# Fitting an antibody Fv to a PAS/PAC sensor hybrid histidine kinase

The binder covers a largely helical surface of a bacterial PAS/PAC sensor hybrid histidine kinase, where a hydrophobic patch lies beside acidic side chains. Every structure and binding outcome here is computed, not measured.

Target sequence: MVLVVEDEAIVRTLVVDQLRELGYHVLQAADGPEGVDILNSSQVINLLLTDIGLPGMNGRLVAQAGRTCRPDLPILFMTGYAETATQAAGFLEAGMGLITKPFEMEALAQRVRDTMTQAPLRAEAPSGPAKAPI

Starting Fv: VH: EVQLQESGPSLVKPSQTLSLTCSVTGDSIRLVYWNWIRKFPGNKLEYMGYIFFQEYTRYNPSLKSRISITRDTSKNQYYLQLNSVTTEDTATYYCARRRIIGGFQYWGQGTTLTVSS VL: DVLMTQTPLSLPVSLGDQASISCRSSQSLLRSSGNNYLEWYLQKPGQSPKLLIYKGSNRASGVPDRFSGSGSGTDFTLKISRVEAEDLGVYYCFQSRSGPWTFGAGTKLELK

Computed backbone of the complex, before any changes:
């Protein structure tokens, strides 16, 4: 199960369709808050694929929130600029990858596989999964 | 059970800064939104803003640069600061906790602030 | 800003009546996930607001099943199948789809 967080509908649809063609089950979110809500649920997520440059709550914050409730979550960041890619490389942890848009679908498949097969360093113990809130 | 309670002054003069505290007990789930909401005379509600994980904040643009929301996780408290108040800021102020799509399930009892010279 | 229009602004009822309150948003509150970012609240005199409905149609914990929410996109309705005295107060709709988050003006449910 892959969660895709991308605010541009055309880009999101293309990425989702390609991941489904590769055999993944895919959930979508159109912004950071929607993505975080899914990550803080009981839904099984095996990879977070998020655009860094999300308006408002950016992809780095989404990833940090995801690792708070899912310490071993593999994360693949998407970025549209080489300059942003350089800055993003400075905050990648074990189990995190980066891909620069535009990308070929074979490159996406390889980076997804590479990212999912890496074991991230265990973050601090989570404060516990959210109790059945509400 | 999660409980929230507002505290602060009930009267502030125009041009002063309002400072309110929300004290949280029961649970300190880190991935929830900590909010401020106010009700004006006449029963109009206005959403003011939130603080989230990693001190990420979002504010209602109608409050421009007057608003600041901060927190102290060691005290299980979060705070509202509203600068340069006018009589139009007279309202009952609530703190409230929510997830992004699940609604404001937990509210404080409200604290009424009057701005008067 | 997303404008939230509630009708009616005042709704006089007798106990046991069915009541219906409308909320219309200036933009769709539906996300691609299929979720509507629309909530209903009741504020009784002297109390804080209380969550009734989230996601347009989901009852919050402890809310009686005489309350129901329906609608999608831009048009939402709250229904009370049999009004009880404890249901009197001001009802608000609220959107959390787009910033800034906004409330409707309120509907006062009151005895005739």
């Amino acid at each position: 199960m892959v969660l895709v967080v991308e605010d541009e509908a055309i880009v999101r649809t293309l990425v989702v369709d390609q991941l489904r063609e590769l055999g993944y089950h895919v959930l979508q979110a159109a912004d950071g808050p929607e993505g975080v809500d899914i990550l803080n649920s009981s839904q099984v997520i095996n990879l977070l694929l998020t655009d860094i440059g999300l308006p408002g709550m950016n992809g780095r914050l989404v990833a940090q929130a995801g690792r708070t409730c899912r310490p071993d979550l593999p994360i693949l960041f998407m970025t549209g600029y080489a300059e942003t890619a350089t800055q993003a490389a400075g905050f990648l942890e074990a189990g995190m990858g980066l891909i620069t848009k535009p990308f070929e679908m074979e490159a996406l498949a390889q980076r997804v596989r590479d990212t999912m097969t890496q074991a991230p360093l265990r973050a601090e113990a989570p404060s516990g999964p959210a109790k059945a809130p509400i | 059970e999660v409980q929230l309670q507002e505290s602060g002054p009930s009267l502030v003069k125009p041009s002063q800064t309002l400072s309110l505290t929300c004290s949280v007990t029961g649970d300190s789930i880190r991935l929830v939104y900590w909010n401020w909401i106010r009700k004006f005379p006449g029963n109009k509600l206005e959403y003011m803003g939130y603080i989230f994980f990693q001190e990420y904040t979002r504010y209602n643009p109608s409050l421009k640069s007057r608003i600041s929301i901060t927190r102290d996780t060691s005290k299980n408290q979060y705070y509202l600061q509203l600068n340069s108040v006018t009589t139009e800021d007279t309202a009952t102020y609530y703190c409230a906790r929510r997830r992004i799509i699940g609604g404001f399930q937990y509210w404080g009892q409200g604290t009424t602030l009057t701005v008067s010279s | 800003d997303v404008l939230m229009t509630q009708t009616p602004l005042s709704l006089p009822v007798s106990l046991g009546d069915q009541a219906s309150i409308s909320c219309r948003s200036s933009q769709s509150l539906l996300r691609s996930s299929g979720n509507n970012y629309l909530e209903w609240y009741l504020q009784k005199p002297g109390q804080s607001p209380k969550l009734l409905i989230y996601k347009g149609s989901n009852r919050a914990s402890g809310v009686p099943d005489r309350f129901s929410g329906s609608g999608s996109g831009t048009d939402f309705t709250l229904k009370i199948s049999r009004v009880e005295a404890e249901d009197l107060g001001v009802y608000y709709c609220f959107q959390s789809r787009s910033g800034p988050w906004t409330f409707g003006a309120g509907t006062k449910l009151e005895l005739k």

Numbering is sequential along each chain. Binder residues are marked VH or VL, and unmarked residues belong to the target. Each trial is compared with the parent sequence, the best design up to that point.

## Trial 1

Problem: What does VH Leu31Ile + VL Arg31Ala + VL Tyr37Phe do?

Solution: It scores below the parent sequence, and no reliable pose emerges. In the parent, VH Leu31 of CDR-H1 rests against Asn40, Ala65, Thr68 and Cys69. In CDR-L1, VL Arg31 forms a salt bridge with Asp31, and VL Tyr37 grazes Glu34. Alanine cannot pair with an acid, a plausible cost, though the leucine's altered branching or the missing tyrosine hydroxyl could also matter.

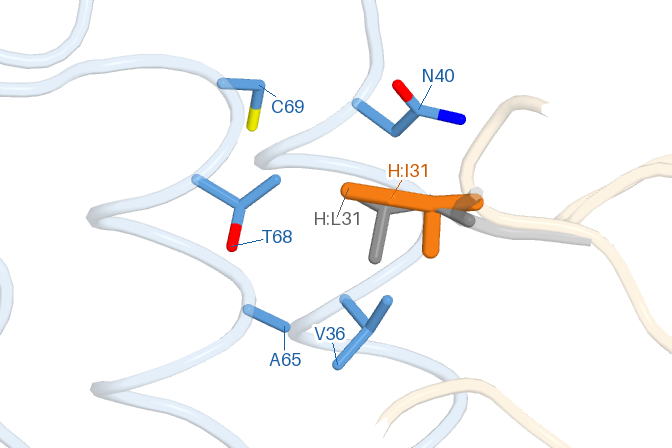
VH Leu31Ile overlaid on the parent's pose near Asn40, Ala65, Thr68 and Cys69, with the old side chain gray, the new one orange and target residues blue. Each close-up shows one of several predicted models, with close polar atoms joined by dashes; some don't hold up in repeat predictions, and the text doesn't count them.

## Trial 2

Problem: How does VH Leu31Phe + VH Phe52His fare?

Solution: The calculation disfavors it and cannot place the Fv with confidence. Phenylalanine may fit the leucine's site poorly. Histidine, meanwhile, brings polarity to CDR-H2, where VH Phe52 lies against the greasy Val36 and Met57.

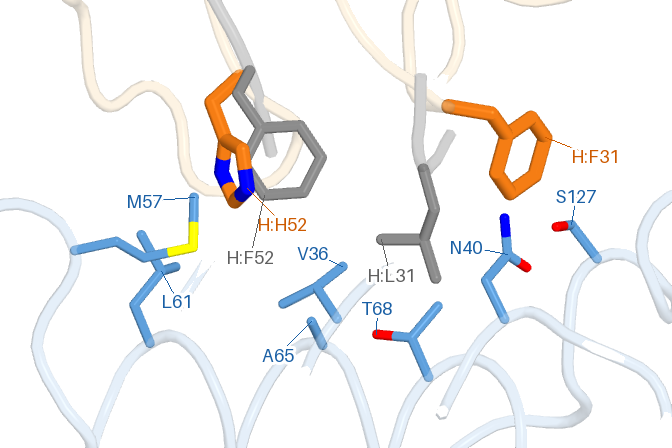
VH Leu31Phe + VH Phe52His overlaid on the parent's pose, with Val36, Asn40, Met57 and Thr68.

## Trial 3

Problem: What happens with VH Phe52Gln + VH Phe53Gln in CDR-H2?

Solution: The pair scores below the parent sequence, leaving the pose uncertain. The original rings cover adjoining ground, VH Phe52 on Val36 and Met57, and VH Phe53 on Leu61, Gln64, Ala65 and Thr68. Flexible, polar glutamines probably cover this mostly nonpolar surface less well.

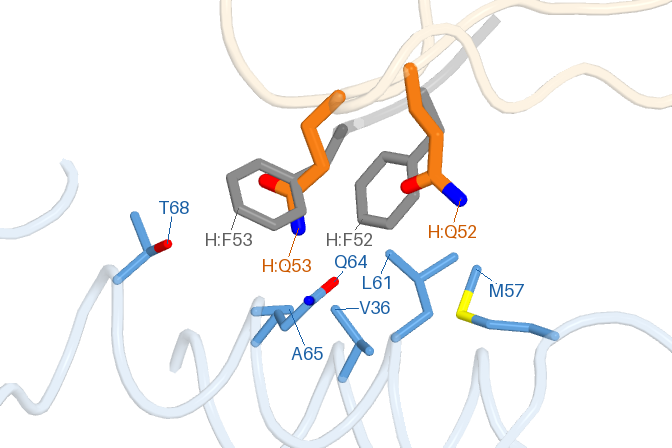
VH Phe52Gln + VH Phe53Gln overlaid on the parent's pose, with Val36, Met57, Leu61 and Ala65.

## Trial 4

Problem: What comes of VH Gly102Leu + VL Ser33Met?

Solution: This variant is disfavored by the calculation and has no dependable pose. VL Ser33 in CDR-L1 hydrogen-bonds to Glu34, a role methionine's side chain cannot fill. VH Gly102 makes no lasting target contact, but leucine there might restrict the shape of CDR-H3.

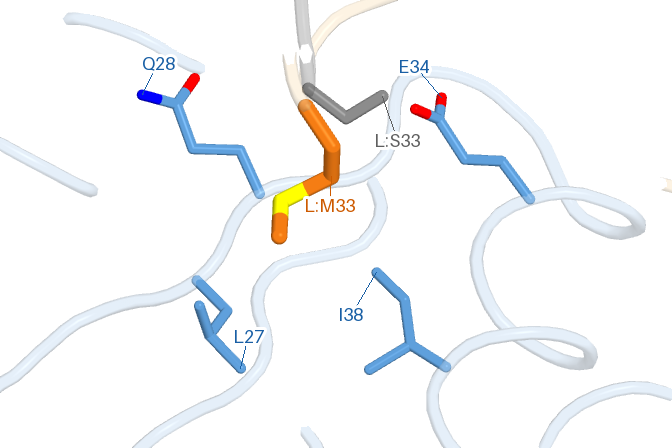
VL Ser33Met overlaid on the parent's pose, with Leu27, Gln28, Glu34 and Ile38.

## Trial 5

Problem: How does CDR-H2 respond to VH Gln54Tyr + VH Tyr56Phe?

Solution: The design scores below its parent, and its placement is unreliable. VH Gln54 leans on Leu61, while VH Tyr56 lies against Gly56, Met57 and Leu61 and hydrogen-bonds to the backbone of Gly56 and Met57. Phenylalanine keeps the ring but lacks the hydroxyl that probably makes those bonds. The added bulk at VH 54 may also contribute.

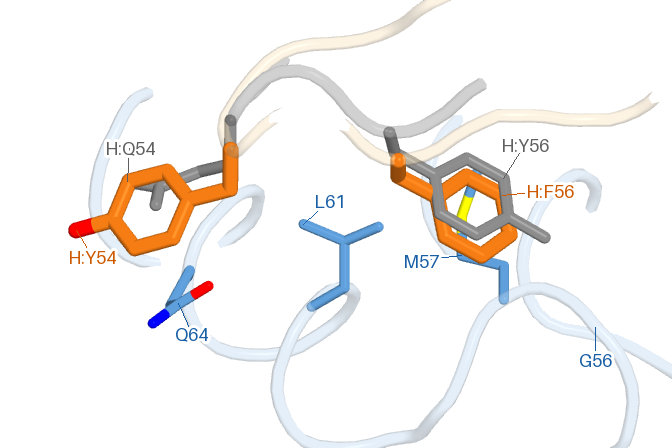
VH Gln54Tyr + VH Tyr56Phe beside Gly56, Met57, Leu61 and Gln64.

## Trial 6

Problem: What about VH Phe52Trp + VH Tyr56Ser?

Solution: The calculation disfavors these swaps and finds no convincing pose. Serine has a hydroxyl, but lacks tyrosine's reach toward the Gly56–Met57 backbone and its ring for covering Leu61. Tryptophan may be too large for the spot beside Val36 and Met57.

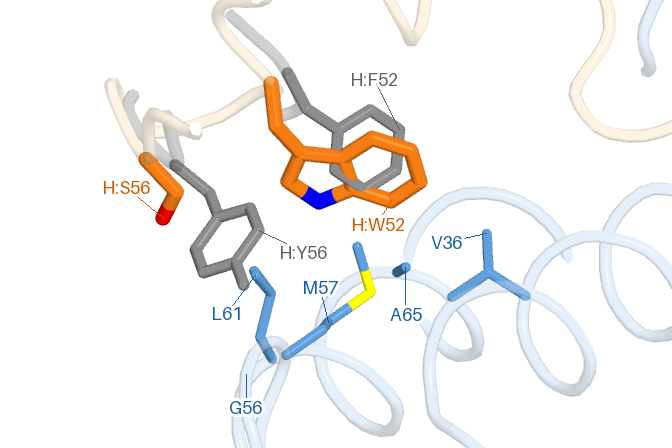
VH Phe52Trp + VH Tyr56Ser overlaid on the parent's pose, with Val36, Gly56, Met57 and Leu61.

## Trial 7

Problem: What is the effect of VH Arg58Gly + VH Gln105Asp?

Solution: The variant scores below the parent sequence, without a trustworthy pose. VH Arg58 in CDR-H2 only brushes Gly56, and VH Gln105 in CDR-H3 has no stable contact, so contacts explain little. Both swaps make the Fv more negative, which might suit an acidic surface poorly.

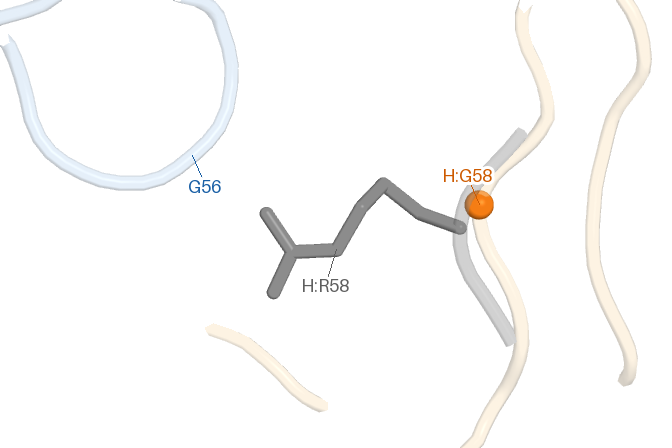
VH Arg58Gly overlaid on the parent's pose near Gly56.

## Trial 8

Problem: How does VH Arg30Thr + VH Arg99Ile + VL Ser33Gly compare?

Solution: It is disfavored by the calculation, and the pose is unresolved. VH Arg99 in CDR-H3 forms a salt bridge with Asp37, touches Asn40 and hydrogen-bonds to its backbone. Isoleucine cannot supply those polar bonds, and glycine drops the VL Ser33 hydroxyl near Glu34. VH Arg30 in CDR-H1 has no regular contact to lose. No single swap can be blamed.

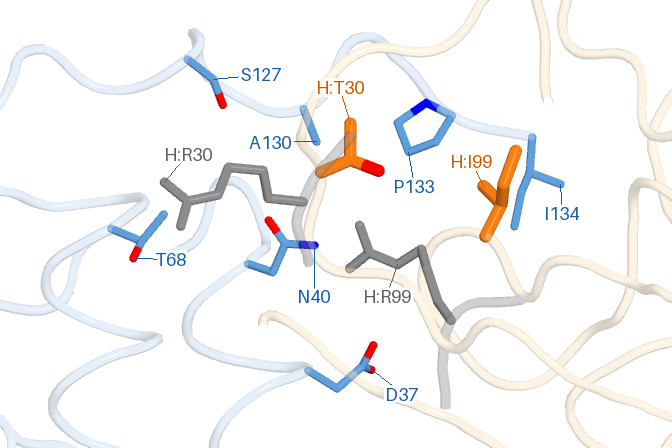
VH Arg30Thr + VH Arg99Ile overlaid on the parent's pose, with Asp37, Asn40 and Thr68.

## Trial 9

Problem: What follows from VH Arg30Ile + VH Ile101Pro + VL Ser32Leu?

Solution: The design scores above the parent sequence and replaces it. VL Ser32 in CDR-L1 only skims Arg12, whereas leucine settles against Arg12, Gln28, Ala29 and Ala30, and its backbone hydrogen-bonds to Glu34. VH Ile30 reaches Thr68, and VH Pro101 in CDR-H3 presses on Asp37, which the isoleucine only grazed. VH Ile100 loses its contact with Pro33. Broader packing at the edges of the site probably helps, though the swaps share the credit.

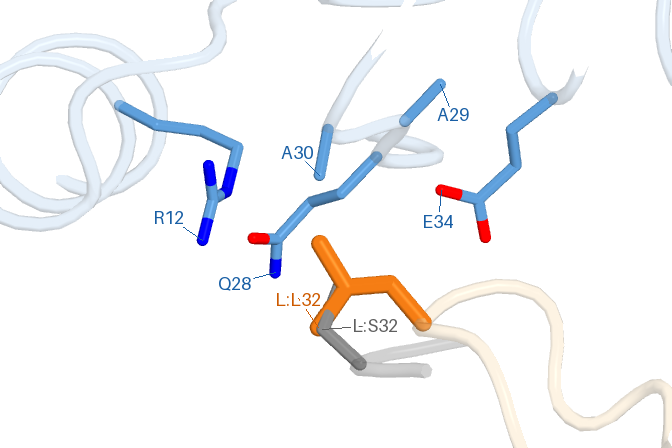
VL Ser32Leu with Arg12, Gln28, Ala29, Ala30 and Glu34.

## Trial 10

Problem: What does VH Leu31Phe + VH Tyr33Arg do in CDR-H1?

Solution: It scores far below the new parent sequence, with no credible pose. In that parent, VH Leu31 adds a backbone hydrogen bond with Asn40 to its packing, and VH Tyr33 rests on Met57. Phenylalanine may disturb the leucine's fit, while arginine puts a charge beside a nonpolar methionine.

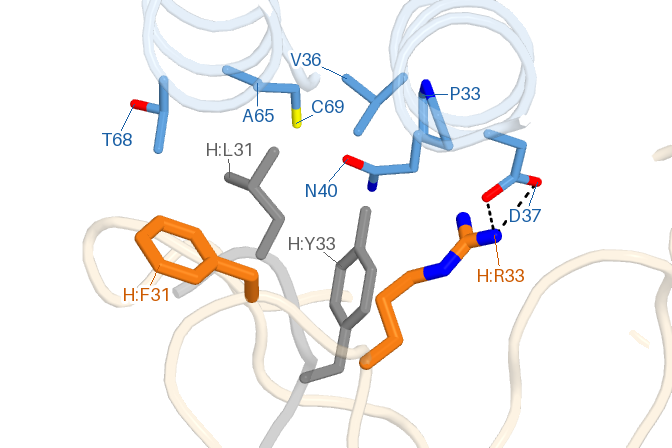
VH Leu31Phe + VH Tyr33Arg with Pro33, Val36, Asp37, Asn40 and Thr68.

## Trial 11

Problem: How does CDR-H3 take VH Arg99Lys + VH Ile100Gly?

Solution: The calculation strongly favors the pair, which is carried forward. In the parent, VH Arg99 no longer bridges to Asp37. Both before and after the swaps, VH 99 just brushes Asn40 and VH 100 just brushes Asp37, so these contacts do not explain the gain. Elsewhere, VH Phe52 regains contact with Val36, hinting that a slimmer loop lets the Fv seat better.

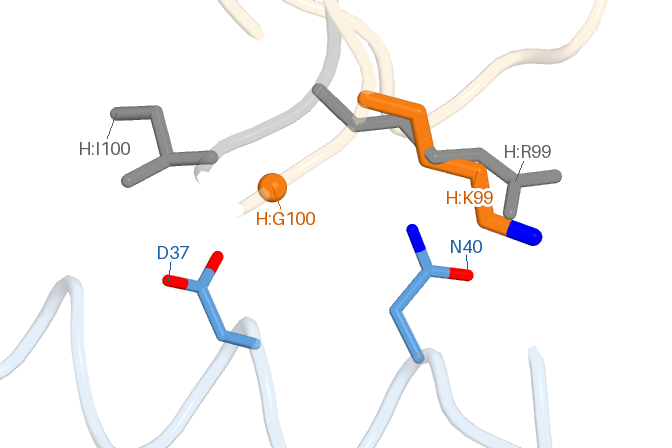
VH Arg99Lys + VH Ile100Gly with Asp37 and Asn40.

## Trial 12

Problem: What results from VH Leu31Pro + VH Pro101Thr?

Solution: This pair scores far below the parent sequence. VH Pro31 keeps the leucine's contacts and adds Thr68, VH Thr101 adds hydrogen bonds to Asp37, and VH Lys99 now rests on Asn40. However, VH Ile30 and VH Phe53 lose Thr68, and VH Gln54 loses Leu61. Moving proline from one loop to another may shift the fit, costing more in packing than the new bonds repay.

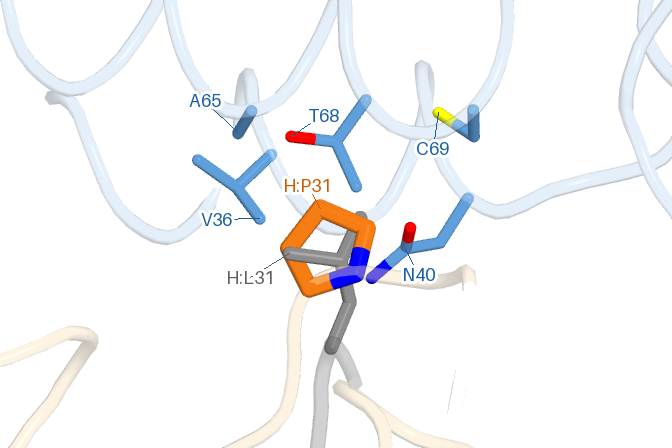
VH Leu31Pro with Val36, Asn40, Ala65, Thr68 and Cys69.

## Trial 13

Problem: What is the effect of VH Ile29Ser + VL Gly99Ser?

Solution: The calculation favors this design, and it becomes the parent sequence. Neither position, in CDR-H1 and CDR-L3 respectively, holds a target contact before or after. VH Leu31 does recover its packing on Thr68, so the benefit may come indirectly through loop shape.

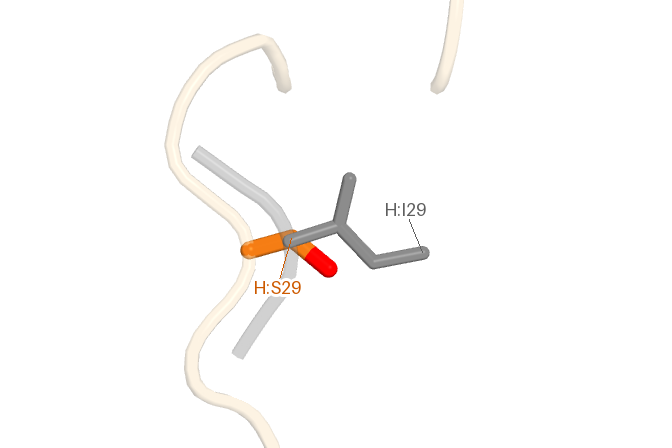
VH Ile29Ser, with no target residue close enough to draw.

## Trial 14

Problem: How does VH Leu31Phe + VH Tyr33Ser + VL Tyr37His fare?

Solution: It is strongly disfavored by the calculation, and no firm pose is found. In the parent, VL Tyr37 hydrogen-bonds to Asp37, which the shorter histidine may not reach. Serine removes the VH Tyr33 ring that lightly touches Pro33, Asp37 and Met57. Phenylalanine again replaces the well-seated VH Leu31, but is never tested alone.

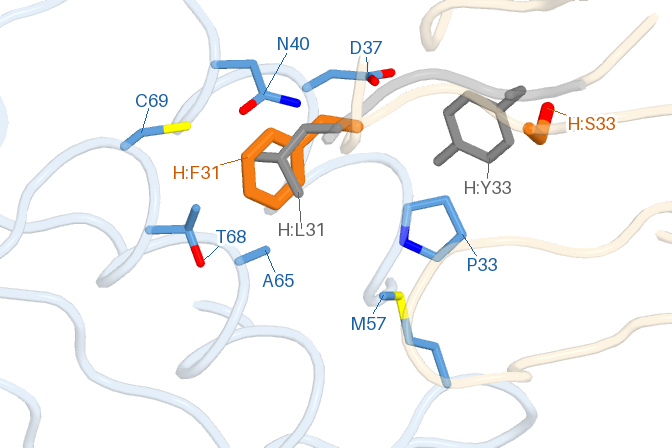
VH Leu31Phe + VH Tyr33Ser with Pro33, Asp37, Asn40, Met57 and Thr68.

## The best design and what the target wants

The best design comes from trial 13 and retains the swaps of trials 9 and 11. It scores far above the start and has a confidently predicted interface.

Final Fv: VH: EVQLQESGPSLVKPSQTLSLTCSVTGDSSILVYWNWIRKFPGNKLEYMGYIFFQEYTRYNPSLKSRISITRDTSKNQYYLQLNSVTTEDTATYYCARRKGPGGFQYWGQGTTLTVSS VL: DVLMTQTPLSLPVSLGDQASISCRSSQSLLRLSGNNYLEWYLQKPGQSPKLLIYKGSNRASGVPDRFSGSGSGTDFTLKISRVEAEDLGVYYCFQSRSSPWTFGAGTKLELK

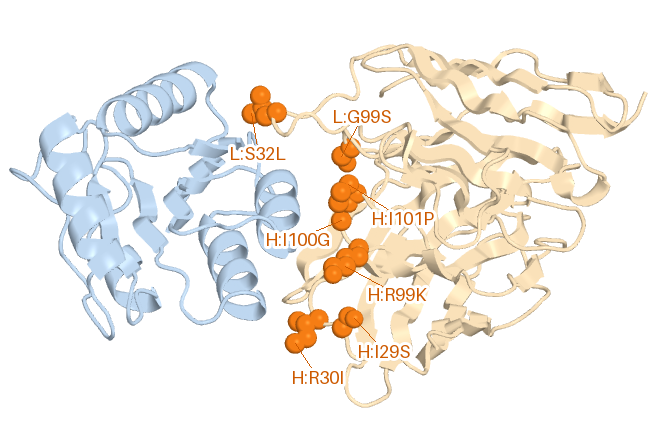
The final complex, with the target pale blue, the binder pale orange and side chains that differ from the start as orange spheres.

The predictions favor hydrophobic cover for the target's helical patch: VH Leu31 against Asn40, Ala65, Thr68 and Cys69, VH Ile30 on Thr68, and aromatic VH Phe52 and VH Phe53 across Val36, Met57, Leu61 and Ala65. Alongside them, VH Gln54 touches Leu61, and VH Tyr56 combines ring packing with a hydrogen bond to the Met57 backbone.

On the acidic side, they favor positive charge and hydrogen-bond donors, with VL Arg31 pairing with Asp31 and Glu34, and VL Tyr37 bonding to Asp37. Nonpolar VL Leu32 covers Arg12 and Gln28 to Ala30, while a compact CDR-H3 with VH Lys99, Gly100 and Pro101 sits by Asp37.

The calculations argue against replacing VH Leu31, putting polar residues in place of the CDR-H2 phenylalanines, or removing the groups that bond to the target's acids and backbone. Because every trial combines swaps, these are predicted preferences for combinations rather than proof about any one position.